The target is the SGF29 C-terminal domain-containing protein of Physcomitrium patens.

Target sequence: MCDSAGGDRELQQPKGVMAALELANAALKEIERLRKEQEQVIRKINNYHSKLQQSPEQADNMKEDSWFKLRQYYMKAKSLAEEEATVSSNCVEHLAGLLPGQAASNRKKPDSNEKKRKRVRADDSTRLSSPTQRSTSAAYANLVPGDQVAARISSDGAENDEWIVVKLTKHDREANRFEVIDEEPDDEGNGQRKYKLPPSQIIPFTKRSDVSNAPDFPVGSQVLAVYPGTTALYKASVVGPQRKKRSDEYSLEFDGDEEEGVAGLPTKIVPFYHVVQLPSGHRQ

Starting minibinder sequence: SEFEREKLKYKKELRQDKRQGYEQFKQLKESGESEEIISQFEKYNKRLIKNFKKEIKILDFLIKL

All structures here are computed models of target and binder, and all binding outcomes are predictions rather than measurements.

## Tyr22Trp and Ser31Asn

In the binder's first helix, Tyr22 rests against target Pro185, and Ser31 grazes target Gln53. Engineered into the starting design, the mutations are predicted to preserve binding, and neither is kept. The larger tryptophan adds contact with target Glu188 and Gly189 and a hydrogen bond to the Asp186 backbone, but contacts lost elsewhere may offset this. Asn31 remains peripheral.

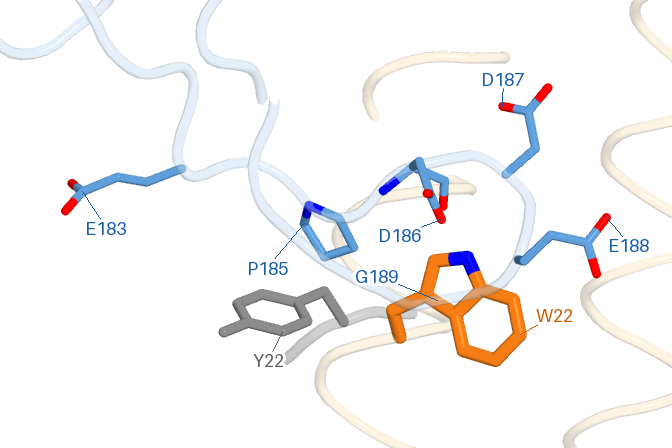
Tyr22Trp beside target Pro185, Asp186, Glu188 and Gly189, with the old side chain gray, the new one orange and target residues blue. Here and below, any dashes link polar atoms that lie close in one sampled model; a bond that most other predictions lack is treated as absent in the text.

## Arg15Asn and Glu55Gln

Binder Arg15 forms a salt bridge with target Glu162 and lies against Thr230 and Ala232. Glu55, in the second helix, pairs with target Arg35 near Ile31 and Glu84. The mutant's complex is predicted to be far looser than that of the current lead, still the starting design. Asn15 hydrogen-bonds to target Tyr234 and Gln55 to Arg35, but both salt bridges vanish. Either lost charge could be responsible.

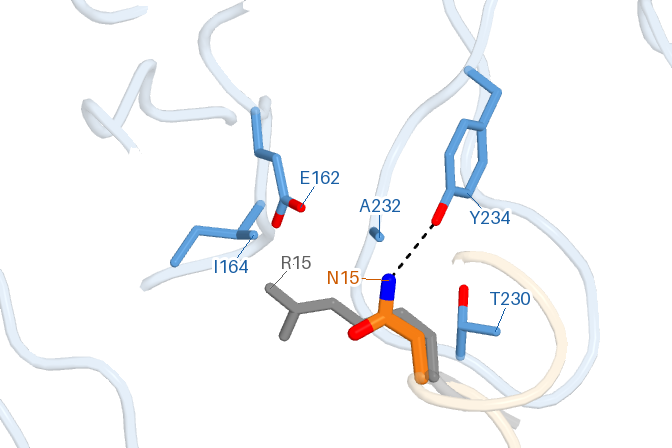
Arg15Asn with target Glu162, Thr230, Ala232 and Tyr234.

## Arg5Asn and Ile58Trp

Binder Arg5 touches target Gly256, while Ile58 nestles among target Leu28, Ser88, Cys91 and Val92. The predicted effect is much weaker binding. Asn5 keeps its contact, but Trp58 shifts toward target Ala24, Ala27, Ile31 and Leu95. The indole may be too bulky for the space isoleucine fills, though its effect is not isolated.

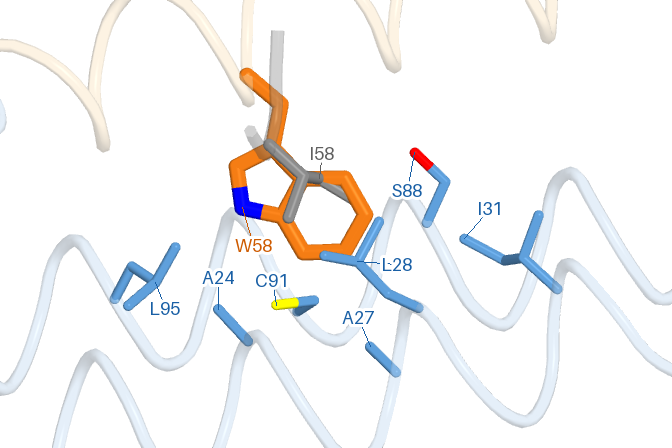
Ile58Trp among target Ala24, Leu28, Ile31, Cys91 and Leu95.

## Lys12Ala and Asp60Ser

Binder Lys12 runs along target Tyr227 and Tyr234, hydrogen-bonds to the Asp255 backbone and pairs with Asp257. Asp60 only brushes target Asn160. Introduced into the current lead, these mutations loosen predicted binding. Ala12 scarcely reaches the target, and Ser60 stays marginal. The likelier cause is losing lysine, whose hydrocarbon stem suits aromatic rings and whose charged tip suits the acidic loop.

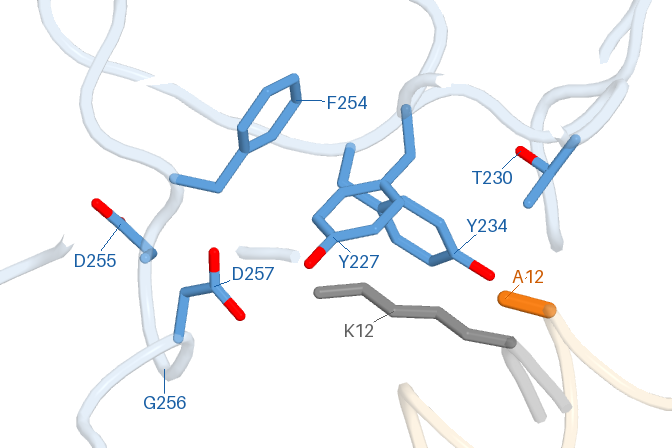
Lys12Ala with target Tyr227, Tyr234, Asp255 and Asp257.

## Tyr22Phe and Glu33Asp

Binder Tyr22 leans on target Pro185, and Glu33, in the loop between the helices, skims target His49. The modeled complex is about as tight as with the current lead, which stays. Phe22 retains Pro185 and adds Gly189, while Asp33 makes only glancing contact. The tyrosine hydroxyl appears dispensable, since all three aromatic rings cover the proline.

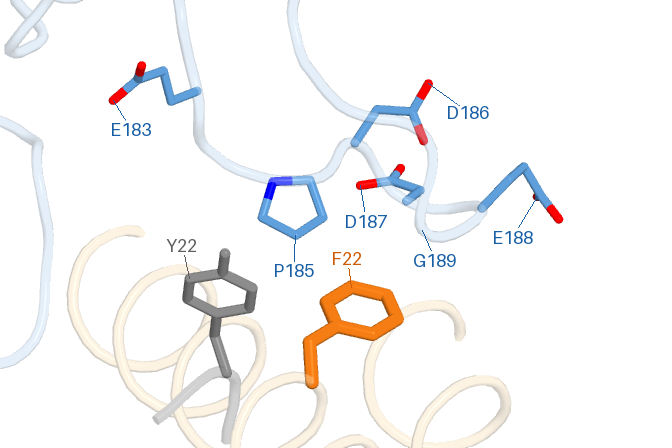
Tyr22Phe beside target Pro185 and Gly189.

## Lys12Tyr and Arg47Pro

Binder Lys12 occupies its aromatic and acidic site, and Arg47, in the second helix, lies across target Ala81 and Ala85. Binding is predicted to become far weaker. The mutant has no reliable modeled placement, so its contacts cannot be read. Tyrosine cannot supply lysine's charge, and proline tends to break helices, so either could be the cause.

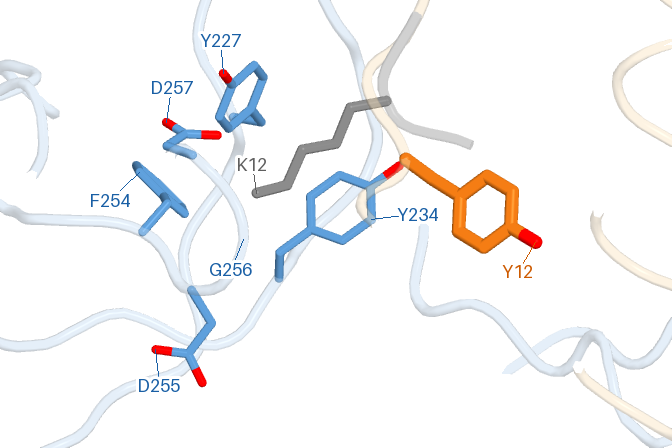
Lys12Tyr, laid onto the earlier design's pose, with target Tyr227, Tyr234 and Asp257.

## Lys64Gln and Leu65Gln

At the binder's C-terminus, Lys64 lightly touches target Gln102 and Glu159, and Leu65 meets target Val17, Leu21 and Leu99. Built into the current lead, the glutamines are predicted to loosen binding. Gln64 has no lasting contact, and Gln65 loses Leu21. A polar amide probably suits this hydrophobic patch poorly, although the lost lysine may contribute.

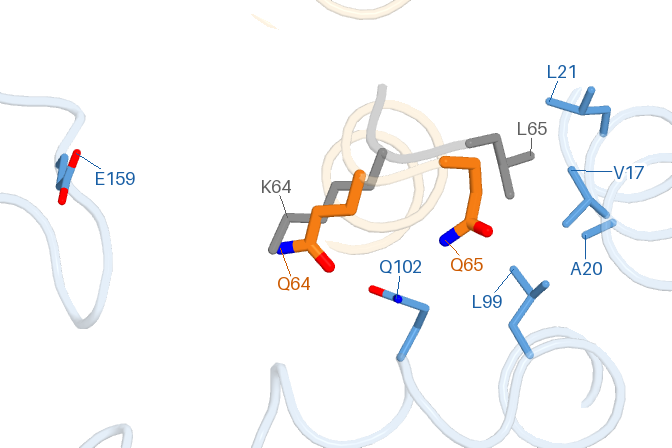
Leu65Gln and Lys64Gln with target Val17, Leu21, Leu99, Gln102 and Glu159.

## Tyr22Trp and Phe61Thr

Binder Tyr22 sits against target Pro185, while Phe61, in the second helix, covers target Leu95, Ala96, Gln102 and Ala103. The complex is predicted to be looser than with the current lead. Trp22 repeats its earlier contacts, whereas Thr61 disengages. Because Trp22 was tolerated before, the loss probably comes from threonine being too small and polar to cover this surface.

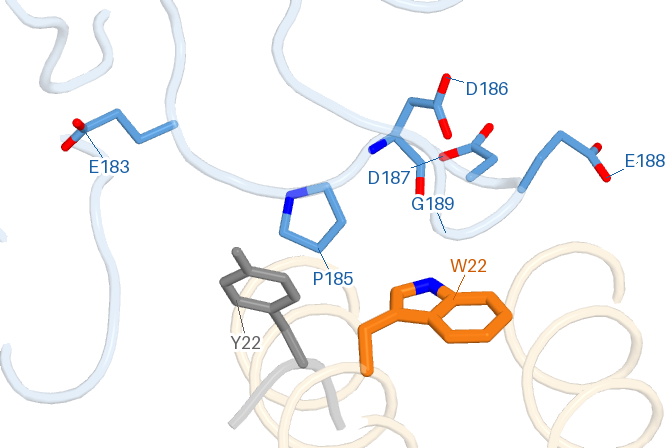
Tyr22Trp with target Pro185, Asp186, Glu188 and Gly189.

## Gln40Met and Phe52Tyr

In the binder's second helix, Gln40 lies against target Tyr74 and Phe52 against target Arg35. The predicted effect is stronger binding, and this mutant becomes the current lead. Met40 offers Tyr74 a flexible, nonpolar partner, while Tyr52 keeps the ring contact with Arg35 and adds a hydrogen bond. Both plausibly refine an existing contact, but their contributions cannot be separated.

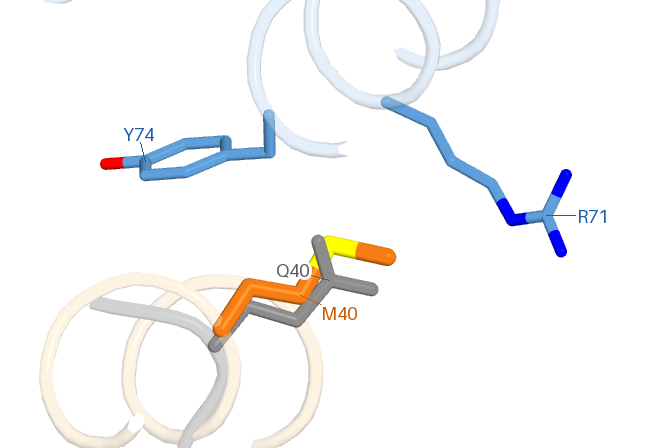
Gln40Met beside target Arg71 and Tyr74.

## Tyr44Ser and Lys54Ser

Binder Tyr44 hydrogen-bonds to target Gln38 and fits against Ile42, Ala77 and Ala81. Lys54 touches target Ser88 and hydrogen-bonds to Ser89. Placed in the current lead, the serines greatly loosen predicted binding. The binder shifts, leaving Ser44 against target Cys91 and Ser54 without a stable partner. The longer side chains probably help hold the second helix in register.

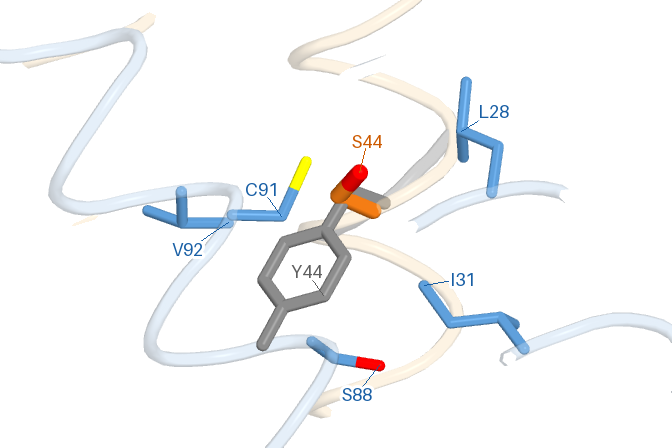
Tyr44Ser, with the old binder laid onto the new pose, near target Ser88, Cys91 and Val92.

## Arg15Trp and Arg19Asn

Binder Arg15 pairs with target Glu162. One helical turn away, Arg19 lies against target Thr230 and hydrogen-bonds to its backbone. The complex is expected to be far looser than with the current lead. The modeled position is too uncertain to assign contacts, but removing both positive charges near an acidic surface is a plausible cause.

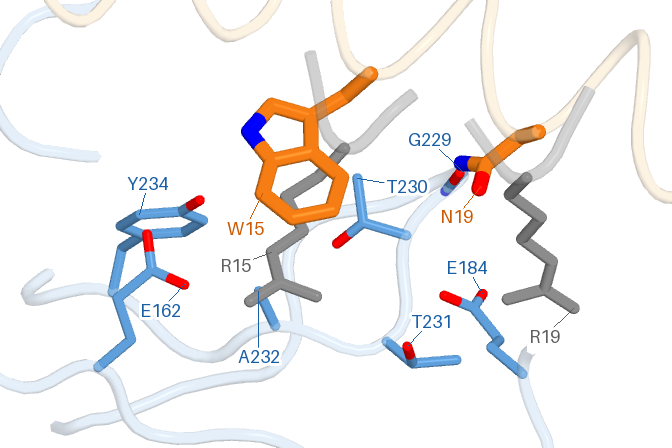
Arg15Trp and Arg19Asn, laid onto the earlier design's pose, with target Glu162, Glu184 and Thr230.

## Lys50Ile and Leu62Ala

In the binder's second helix, Lys50 grazes target Glu188, and Leu62 contacts target Leu21 and Ala24. Predicted binding gets neither stronger nor weaker, and the current lead stands. Ile50 finds no steady partner and Ala62 retains only faint contact. New contacts elsewhere, including binder Ile58 with target Ala24, may compensate.

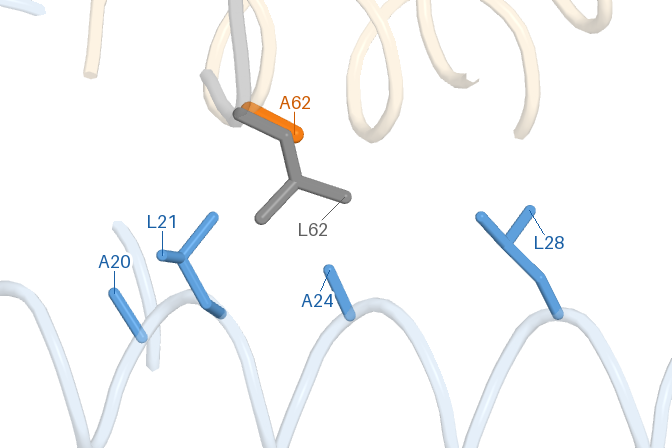
Leu62Ala facing target Leu21 and Ala24.

## Arg15Lys and Asn51Ile

Binder Arg15 engages target Glu162, Thr230 and Ala232. Asn51 hydrogen-bonds to target Glu84 and the Ala81 backbone, alongside Ala85. Engineered into the current lead, the pair is predicted to loosen binding. Lys15 keeps arginine's contacts, salt bridge included, while Ile51 stays in place but cannot make side-chain hydrogen bonds. That points toward position 51, without clearing the lysine.

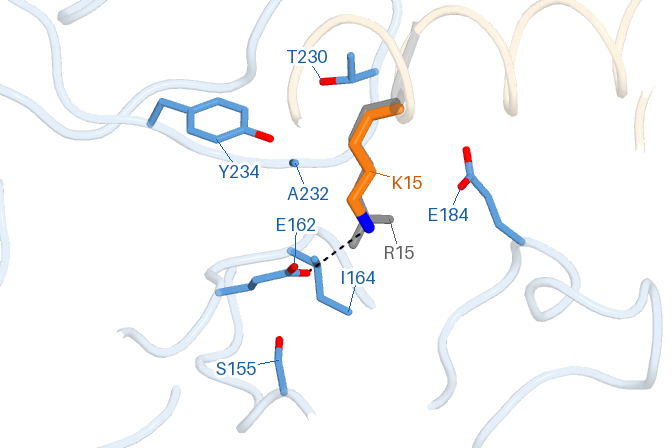
Arg15Lys with target Glu162, Thr230 and Ala232.

## Lys12Ala and Lys54Asn

Binder Lys12 reaches past target Tyr227 and Tyr234 to Asp257, and Lys54 meets target Ser88 and Ser89. The modeled complex is looser than with the current lead. Asn54 hydrogen-bonds to both serines. Ala12 touches Tyr234 and bonds to it through the backbone, but the Asp257 salt bridge is gone, and binder Arg15 leaves target Glu162. Both Ala12 mutants show these losses, suggesting that Lys12 helps position its neighbors.

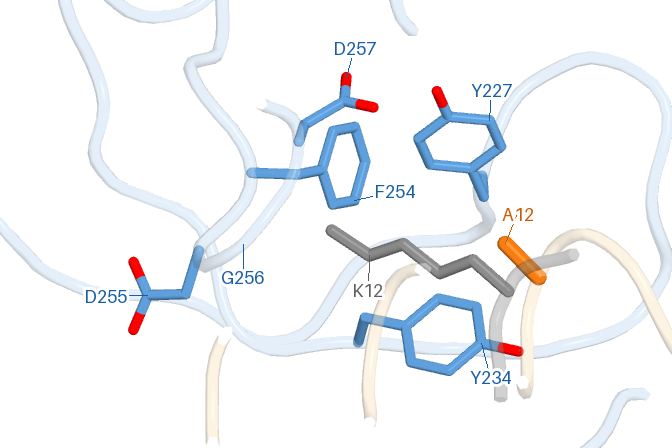
Lys12Ala beside target Tyr227, Tyr234 and Asp257.

## Phe3Tyr and Arg47Leu

Near the binder's N-terminus, Phe3 touches target Leu21, while Arg47 spans target Ala81 and Ala85. The predicted effect is stronger binding, and both mutations join Met40 and Tyr52 in the current lead. Tyr3 trades the Leu21 contact for a hydrogen bond to target Asn25. Leu47 settles against Ala81 and Glu82, where a helix-friendly, nonpolar side chain may fit better than arginine. Either could drive the gain.

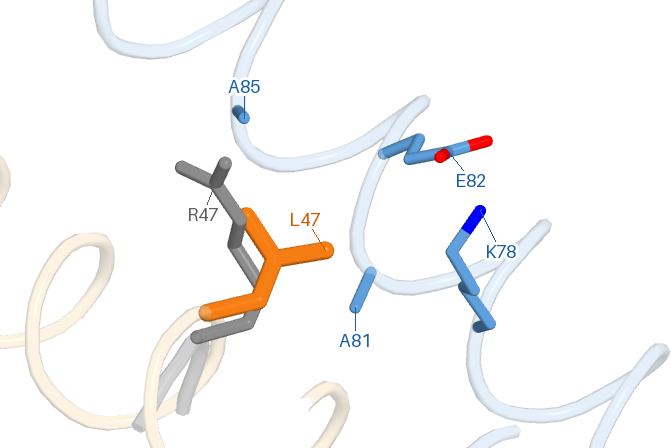
Arg47Leu with target Ala81, Glu82 and Ala85.

## Glu55Asn and Phe61Leu

Binder Glu55 touches target Ile31 and pairs with Arg35, but sits near the like-charged Glu84. Phe61 covers target Leu95, Ala96 and Gln102. Added to the current lead, the mutations preserve predicted binding and are not kept. Asn55 hydrogen-bonds to target Glu84 and Ser88, perhaps balancing the lost salt bridge by relieving repulsion. This makes Arg15Asn the stronger suspect in the earlier mutant with Glu55Gln. Leu61, unlike threonine, maintains hydrophobic contact, with target Val92, Leu95 and Ala96.

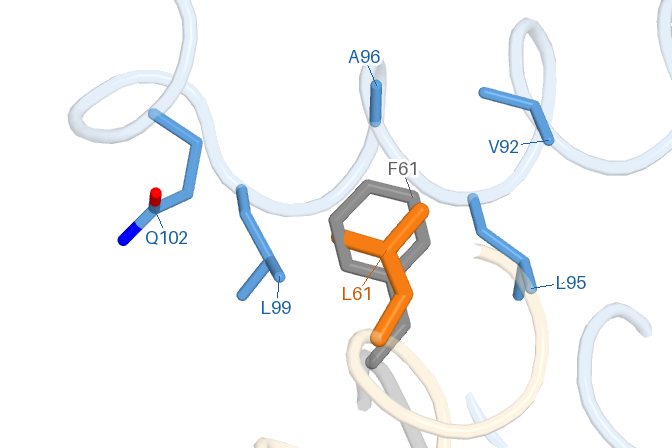
Phe61Leu against target Val92, Leu95 and Ala96.

## Asn51Gln and Ile58Asp

Binder Asn51 hydrogen-bonds to the backbone of target Ala81, and Ile58 sits among target Leu28, Ser88, Cys91 and Val92. The complex is predicted to be far looser than with the current lead. The binder adopts a different pose, with Gln51 bonding to target Gln38 and Asp58 lacking steady contact. The cost of burying a charge in a mostly hydrophobic pocket is the likeliest reason, though Gln51 may contribute.

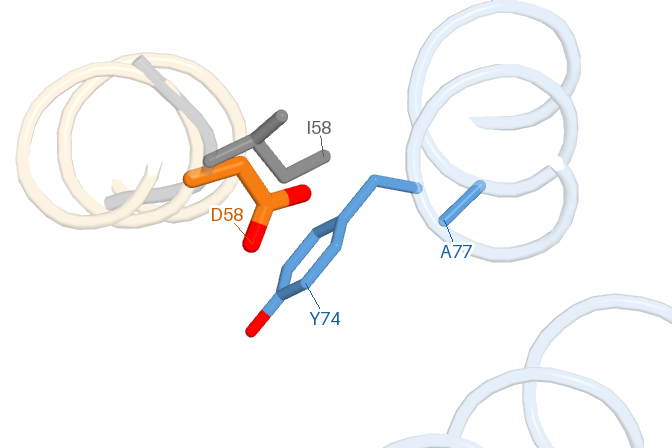
Ile58Asp, with the old binder laid onto the new pose, near target Tyr74 and Ala77.

## What the predictions favor

The best design carries Phe3Tyr, Gln40Met, Arg47Leu and Phe52Tyr. It has a confidently modeled interface and is predicted to bind more tightly than the starting design.

Final sequence: SEYEREKLKYKKELRQDKRQGYEQFKQLKESGESEEIISMFEKYNKLLIKNYKKEIKILDFLIKL

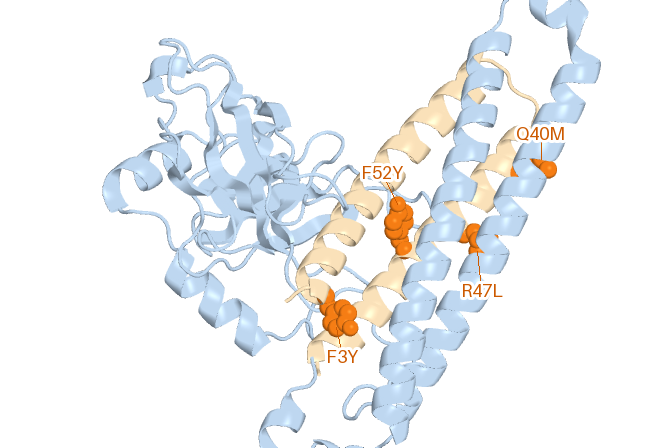
The final complex, with the target pale blue, the binder pale orange and side chains that differ from the start as orange spheres.

Since mutations came in pairs, preferences at single positions are inferences. On the binder's first helix, the predictions favor long, positive side chains: Lys12 between the target's tyrosines and Asp257, Arg15 at Glu162, and probably Arg19 at Thr230. Position 22 accepts any of the aromatic rings tried.

Along the second helix, they favor Tyr44 and Asn51 for combined packing and hydrogen bonding, a medium-sized hydrophobic residue such as isoleucine at 58, and phenylalanine or leucine at 61, with leucine at 65 just beyond. Binder positions 50, 55 and 62 look more forgiving. The predicted gains come with nonpolar side chains at 40 and 47, and with tyrosines at 3 and 52 that hydrogen-bond to target Asn25 and Arg35.

The models argue against removing the charges at binder positions 12 and 15, shrinking Tyr44, placing bulk or charge at 58, making 61 or 65 polar, and putting proline within a helix.